The binder covers a patch of the endoribonuclease MazF4, from Actinomycetes, where helices, strands and loops meet near the N-terminus, presenting a mix of charged, polar and hydrophobic side chains. What does such a surface ask of an antibody Fv?

Target sequence: MNRGMRSQAYQVDLGHGPKPWVILSNNSRNKNLDTVLAARITTTSKNAHIPTVVALTAADPLVGFALVDDIVQLYHEELTESLGALSAPTMQEISKALRIALP

Starting design: VH: EVQLVQSGAEVKKPGASVKVSCKASGYTFTTAAMHWVRQAPGQGLEWIGYIIRASGEATYRRKFQGRVTMTADTSTSTVYMELSSLRSEDTAVYYCARRDYGSRSLEYWGQGTLVTVSS VL: DVQVTQSPSSLSASVGDRVTITCRSSQSVLSFKGRNRLSWYLHKPGKAPQLLIYEASNRASGVPDRFSGSGSGTDFTLTISSLQPEDFATYYCQQIVYRPKTFGQGTKVEIK

Structure prediction before any mutation:
């Protein structure tokens, strides 16, 4: 249905247990390709001062930090449990972080 | 070692349904998707779709939308594919298969289940 | 849907022959990190398909070195350097970049 869309977060297990990831890629790409581009969400506050690390807020469905410079290609079938979608303000900060990470 | 064991051959009449099972054994990857692929006589391999075992969510190739249902029973490590409103063109060997994270390709396959649709 | 076309549809060969099969995708199968997401499978009647090559050129575990893959973007080749009796089978390429995943129509390699 509307799986694998930009701003959505999912549990993904790449062999080390499920971890949360947020989808960064545009929805035209998400619809047409077998993969999405995503960033890991971590619970650690280490390096929170780095411009490519975006803190989630109370408006978001989970707690943590998006590591926007660590972009991974995930297949749609690897997106298992939906964790909701990040808020528009958080996604704006992620877009700013992407411009820093990807000049 | 991953092993995929499928249910036995089925003979069905047009209009009926068939439900094929695929049980994973060995070291399990419960979050991994299970894919289904078929081959009709004289034809090539055809991808049908996949089910994500952890969530129970499935994605089907458009051709099969409305006739195929995939389900999972996590307690038995078994996935099922049910195909309804069978036609003679659905006669095929049906395979379950799982992707390997390294190759990103279907590396583990079940032995296949022959489904024959005849009046 | 992305079309994946194999050539030839069938061929006859003898043990020891060099066999070449081509696969053309209607769209480039280079992915985000520059990997060619094209796989080759071997399939014999009554047996499960077997992965031979992934990412265009990497042999899967246990696959003999007489099998090799090459190519990039849209044009790919599977080569069997010296055909063995167990290699008479149907060979399929598959692209896994675009939705839906698509197989080529197959190439049947028969004994001459």

All structures here are computed, and every change in binding is a model's assessment of the candidate's interface, not a measurement. Each candidate is built on the template, the best design so far, and compared with it. Antibody residues are marked heavy or light, and all others belong to the target. Numbering runs sequentially along each chain.

What does heavy I52N do? It swaps a CDR-H2 isoleucine for a polar amide. The starting design cannot be placed reliably on the target, so the isoleucine's contacts are unknown.

Prediction: The substitution is predicted to impair binding, and the starting design remains the template. This candidate's placement is also uncertain, so contacts offer no explanation.

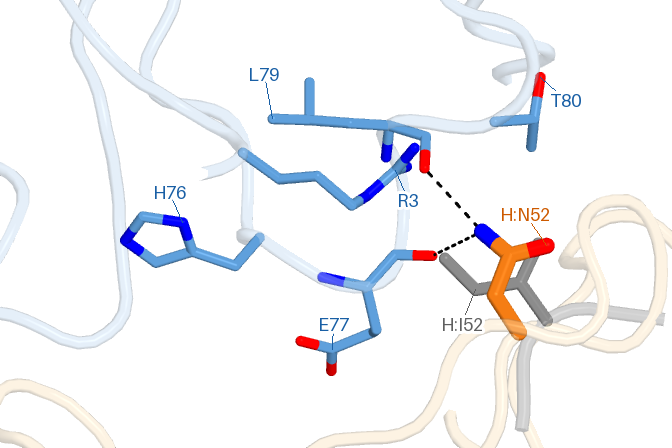
Heavy I52N with target Arg3, His76, Glu77, Leu79 and Thr80, showing the old side chain in gray, the new one in orange and target residues in blue. In every panel, a dashed line is a polar contact in that particular model; a bond that most other predictions lack is treated as absent in the text.

What about heavy S105Q, which lengthens a polar side chain in CDR-H3? The serine's partners are likewise unknown.

Prediction: The predicted effect is strongly positive, and this candidate becomes the template. The antibody now takes up a well-defined position, with heavy Gln105 hydrogen-bonded to Tyr75. Glutamine probably spans a gap too wide for serine.

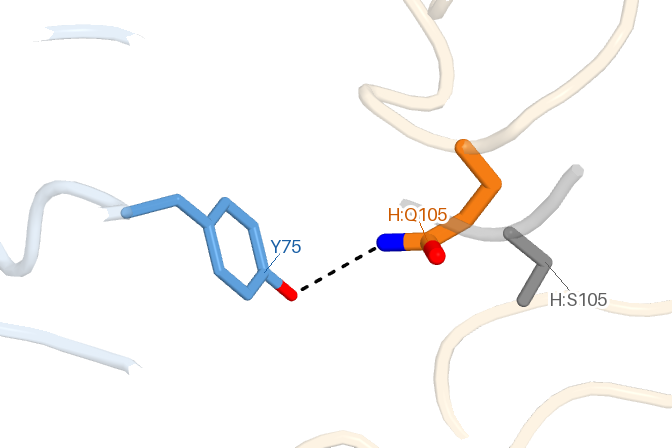
Heavy S105Q with target Tyr75.

Heavy Tyr50, in CDR-H2, rests against Glu77. What happens when heavy Y50K offers that acid a positive charge?

Prediction: Binding is predicted to be greatly impaired, and the template stays. The complex loses its defined arrangement, which suggests that a complementary charge cannot replace the fit of the tyrosine.

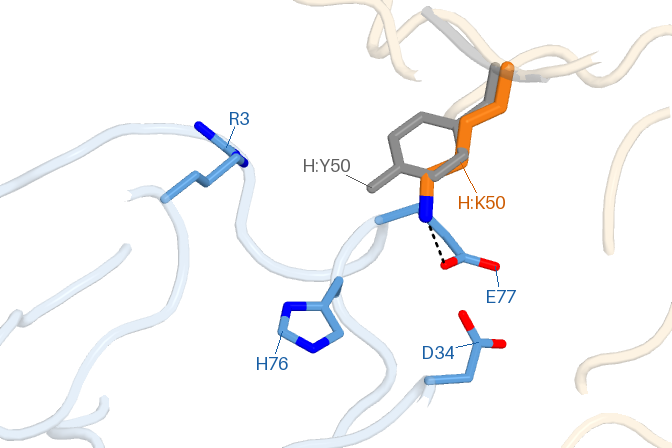
Heavy Y50K with target Arg3, Asp34, His76 and Glu77.

How does light V97F/K101R fare in CDR-L3? Light Val97 shares a backbone hydrogen bond with Asp34, while light Lys101 lies against Asp34 and forms salt bridges with it and Glu77.

Prediction: The pair is predicted to improve binding and is carried forward. Light Phe97 keeps the backbone bond and adds packing against Leu33, and light Arg101 keeps both bridges. Among shifts elsewhere, heavy Arg99 leaves Tyr75 for a salt bridge with Glu78. Extra hydrophobic contact and arginine's broader charged group may both help, but their shares cannot be separated.

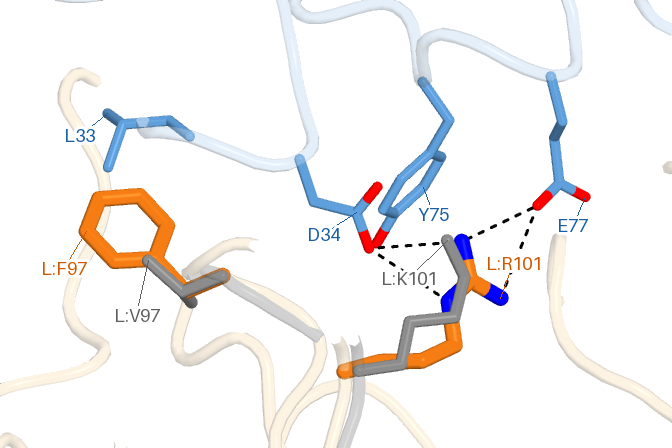
Light V97F/K101R with target Leu33, Asp34, Tyr75 and Glu77.

What follows when light R37Y/R99S removes two arginines? Light Arg37, in CDR-L1, hydrogen-bonds to Gln73 and Tyr75. Light Arg99, in CDR-L3, lies along Asn32, Leu33 and Asp34, bonding to His76 and, backbone to backbone, to Asn32.

Prediction: The predicted effect is positive, and both substitutions enter the template. Light Tyr37 bonds to Gln73 and packs against it and Tyr75. Light Ser99 retains the backbone bond and the Leu33 contact, and bonds to Asn2. Heavy Arg99 returns from Glu78 to Tyr75. Neither light-chain arginine seems necessary, although either replacement could account for the gain.

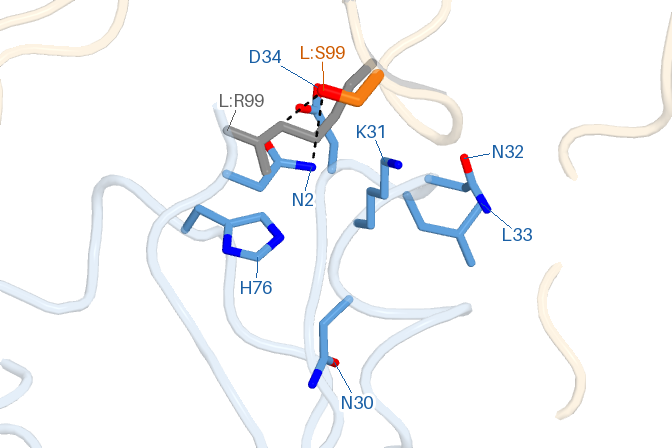
Light R99S with target Asn2, Asn32, Leu33, Asp34 and His76.

Does the choice of aromatic ring matter in heavy Y50F/light Y37W? Heavy Tyr50 touches Arg3 and Glu77, and light Tyr37 sits against Gln73 and Tyr75, bonding to the former.

Prediction: The predicted effect is strongly negative, so both tyrosines stay. Yet the new rings keep these contacts, and heavy Phe50 adds His76. The contacts do not explain the loss.

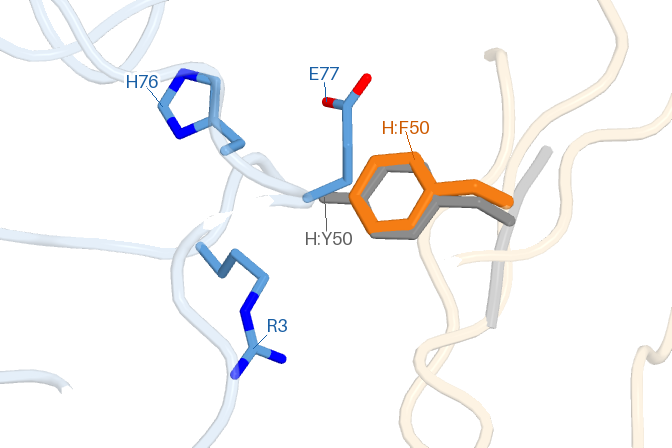
Heavy Y50F with target Arg3, His76 and Glu77.

What if rings replace arginines, as in heavy R99Y/light R101H? Heavy Arg99, in CDR-H3, touches Tyr75 and forms a salt bridge with Glu77, while light Arg101 bridges Asp34 and Glu77.

Prediction: This candidate is predicted to impair binding severely and is set aside. No reliable arrangement emerges, plausibly because two positive charges have been withdrawn from an acidic patch.

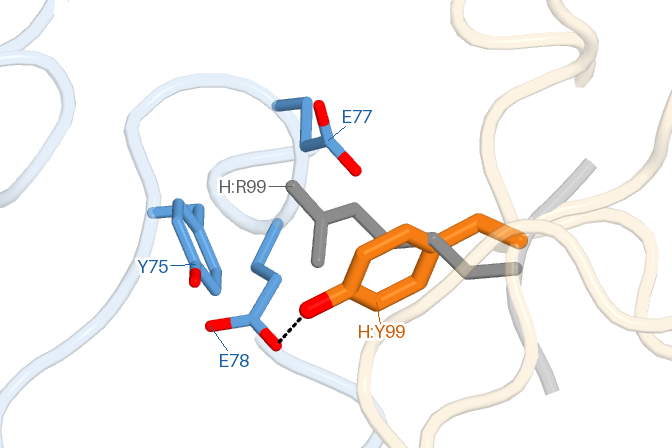
Heavy R99Y with target Tyr75, Glu77 and Glu78.

Heavy Thr31, in CDR-H1, has no lasting contact with the target, whereas light Tyr37 engages Gln73 and Tyr75. What comes of charging both positions with heavy T31K/light Y37D?

Prediction: Binding is predicted to improve, making this the template. Heavy Lys31 forms a salt bridge with Glu81, and light Asp37 trades the ring's contacts for a hydrogen bond to Tyr75. Heavy Arg99 also regains Glu78. The added charge pairs are a likely reason, though neither substitution is tested alone.

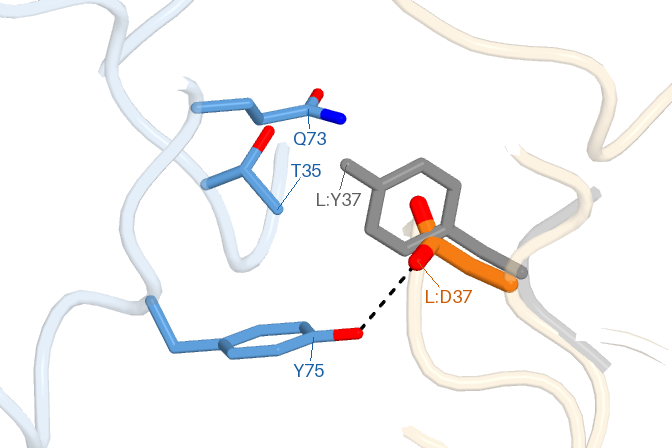
Light Y37D with target Thr35, Gln73 and Tyr75.

What does light R101Q do, putting a neutral amide where arginine bridges Asp34 and Glu77?

Prediction: Its predicted effect is negative, and the arginine is retained. Light Gln101 only grazes Asp34, both bridges vanish, and heavy Arg99 lets go of Glu78. This position appears to need a positive charge between the two acids.

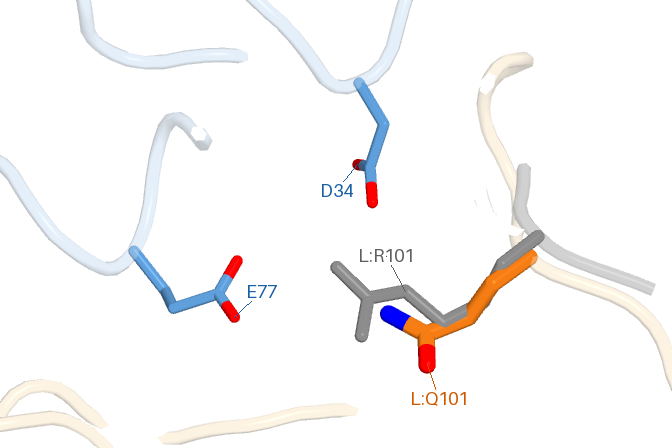
Light R101Q with target Asp34 and Glu77.

In CDR-H2, heavy Tyr50 packs against Arg3 and Glu77, and heavy Glu57 forms a salt bridge with Arg3. What if they trade side chains through heavy Y50E/E57Y?

Prediction: The exchange is predicted to impair binding greatly and is dropped. The antibody's position becomes uncertain. It may suffer from having an acid beside Glu77, from losing the charged partner of Arg3, or both.

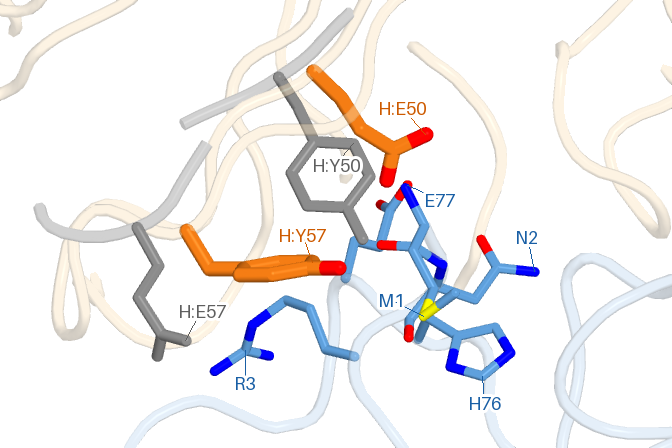
Heavy Y50E/E57Y, laid onto the template's pose, with target Met1, Asn2, Arg3, His76 and Glu77.

How about heavy R104H/light R35T? These arginines, in CDR-H3 and CDR-L1, each bond to the backbone of Gln73 and lie against Tyr75. Heavy Arg104 also forms a salt bridge with Glu78.

Prediction: A large negative effect is predicted, leaving the template unchanged. Heavy His104 keeps Tyr75 but offers Glu78 only a hydrogen bond. Light Thr35 makes no stable contact, and its CDR-L1 neighbours lose contacts with Ile71 and Gln73. The shorter side chains probably cannot reach the strand's backbone.

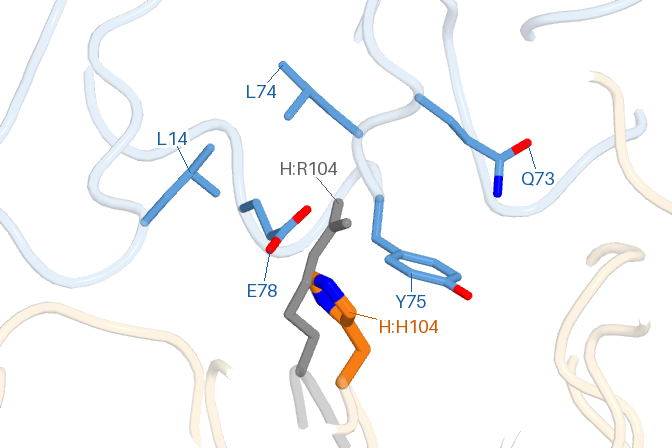
Heavy R104H with target Leu14, Gln73, Leu74, Tyr75 and Glu78.

Heavy Ala33, in CDR-H1, just brushes Glu77, while heavy Tyr101, in CDR-H3, covers Asp13, Leu14 and Gly15. Where does heavy A33K/Y101E lead?

Prediction: The predicted effect is sharply negative, and neither substitution is kept. The complex is no longer well defined. Lysine may crowd the alanine's space, or glutamate may repel Asp13 while giving up the ring's packing.

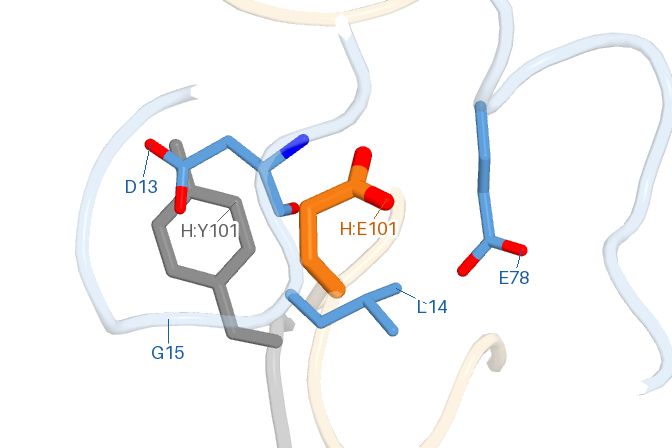
Heavy Y101E, laid onto the template's pose, with target Asp13, Leu14, Gly15 and Glu78.

What does an added hydroxyl do in light F32Y? This CDR-L1 phenylalanine nestles against Leu37, Ile71 and Gln73.

Prediction: The predicted effect is about neutral, and the template keeps phenylalanine. Light Tyr32 touches the same residues, although light Lys33 loses its bond to the Ile71 backbone. The shared ring seems to do the work.

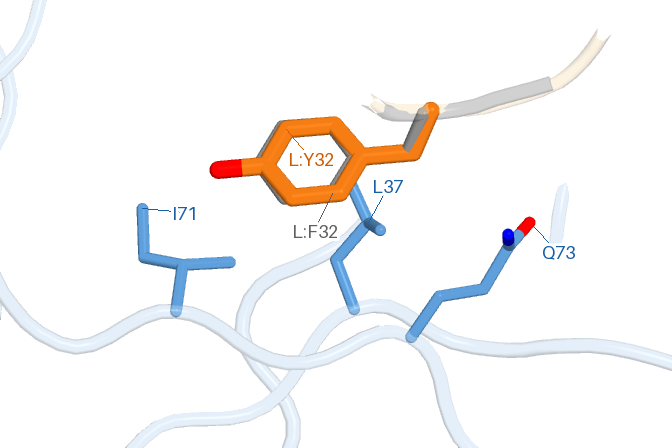
Light F32Y with target Leu37, Ile71 and Gln73.

How does heavy Y50K/light S99T compare with the template? Heavy Tyr50 contacts Arg3 and Glu77, and light Ser99 touches Leu33 and shares a backbone bond with Asn32.

Prediction: The pair is predicted to impair binding greatly and is discarded. Heavy Lys50 does bridge Asp34 and Glu77, and light Thr99 bonds to Asn2 and the backbone of Leu33 and Asp34. However, heavy His35 no longer packs against Glu77, nor heavy Ile52 against Thr80. Given its earlier result alone, heavy Y50K is the likelier cause.

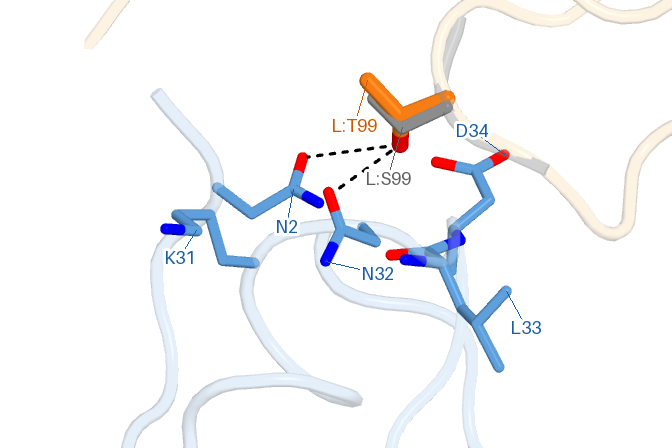
Light S99T with target Asn2, Lys31, Asn32, Leu33 and Asp34.

What should we expect from heavy A33K/light F97H? Heavy Ala33 scarcely reaches Glu77, and light Phe97 leans on Leu33 while its backbone bonds to that of Asp34.

Prediction: The predicted effect is strongly negative, so the template stands. The antibody cannot be placed with confidence. Both candidates carrying heavy Lys33 behave this way, hinting at crowding there, but a more polar ring beside Leu33 could also contribute.

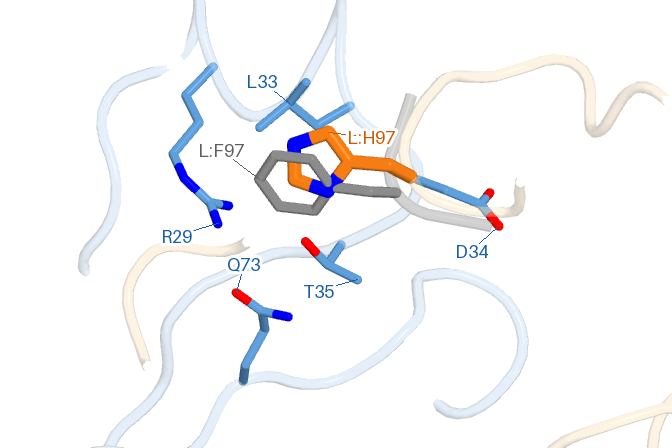
Light F97H with target Arg29, Leu33, Asp34, Thr35 and Gln73.

Heavy Arg99 now bridges Glu77 and Glu78 and bonds to the backbone of Asp13. What does heavy R99N change?

Prediction: This substitution alone is predicted to impair binding severely, and arginine stays. No dependable pose remains, probably because asparagine lacks both the charge and the length to join those partners.

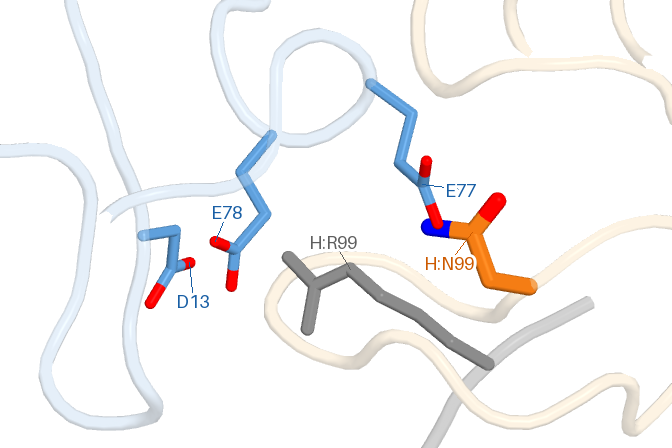
Heavy R99N with target Asp13, Glu77 and Glu78.

What happens with heavy I52D/light D37M? Heavy Ile52 fits against Arg3, Glu77 and Thr80, and light Asp37 hydrogen-bonds to Tyr75.

Prediction: The predicted effect is negative, and the pair is not adopted. Heavy Asp52 gains a salt bridge with Arg3 but leaves Glu77 and Thr80. Light Met37 touches Tyr75 without bonding to it, and light Arg35 loses Gln73 and Tyr75. Those losses may outweigh the new bridge, and a preference for hydrophobic bulk at heavy position 52 would also fit heavy I52N.

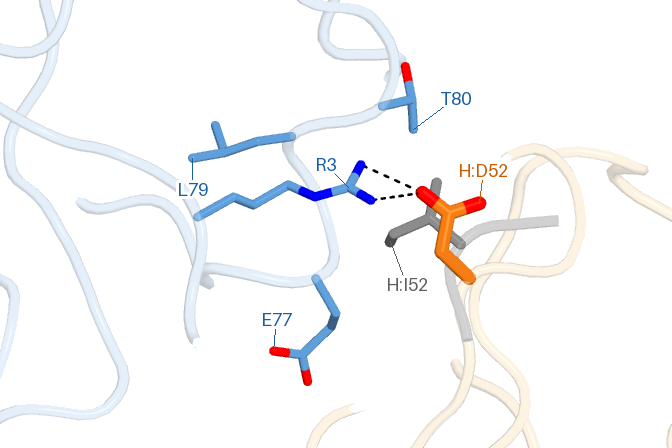
Heavy I52D with target Arg3, Glu77, Leu79 and Thr80.

The best design overall carries heavy T31K/S105Q and light R37D/V97F/R99S/K101R, and is predicted to bind far better than the start.

Final design: VH: EVQLVQSGAEVKKPGASVKVSCKASGYTFTKAAMHWVRQAPGQGLEWIGYIIRASGEATYRRKFQGRVTMTADTSTSTVYMELSSLRSEDTAVYYCARRDYGSRQLEYWGQGTLVTVSS VL: DVQVTQSPSSLSASVGDRVTITCRSSQSVLSFKGRNDLSWYLHKPGKAPQLLIYEASNRASGVPDRFSGSGSGTDFTLTISSLQPEDFATYYCQQIFYSPRTFGQGTKVEIK

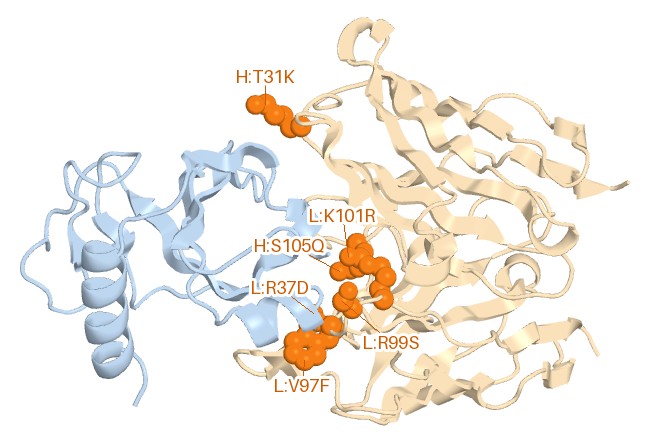
The whole final complex, with the target in pale blue, the binder in pale orange and side chains that differ from the start as orange spheres.

So what does MazF4 want from a binder? The predictions favor long, positive side chains facing its acids: heavy Arg99 at Glu77 and Glu78, and light Arg101 at Asp34 and Glu77. Paired substitutions also support heavy Arg104 at Glu78 and heavy Lys31 at Glu81. Around Gln73 and Tyr75, the predictions favor hydrogen-bonding groups, most clearly heavy Gln105, accompanied by light Arg35 and light Asp37.

Aromatic and hydrophobic packing surrounds these polar contacts. Heavy Tyr50 and heavy Ile52 meet Arg3 and Glu77, heavy Tyr101 covers the loop around Leu14, and light Phe97 rests on Leu33. Either phenylalanine or tyrosine serves at light position 32.

The predictions argue against shortening or neutralizing the arginines that face the acids, charging heavy position 50, making heavy position 52 polar and, less certainly, putting lysine at heavy position 33. On this modelled surface, a new salt bridge is a poor bargain when it costs the packing around Glu77.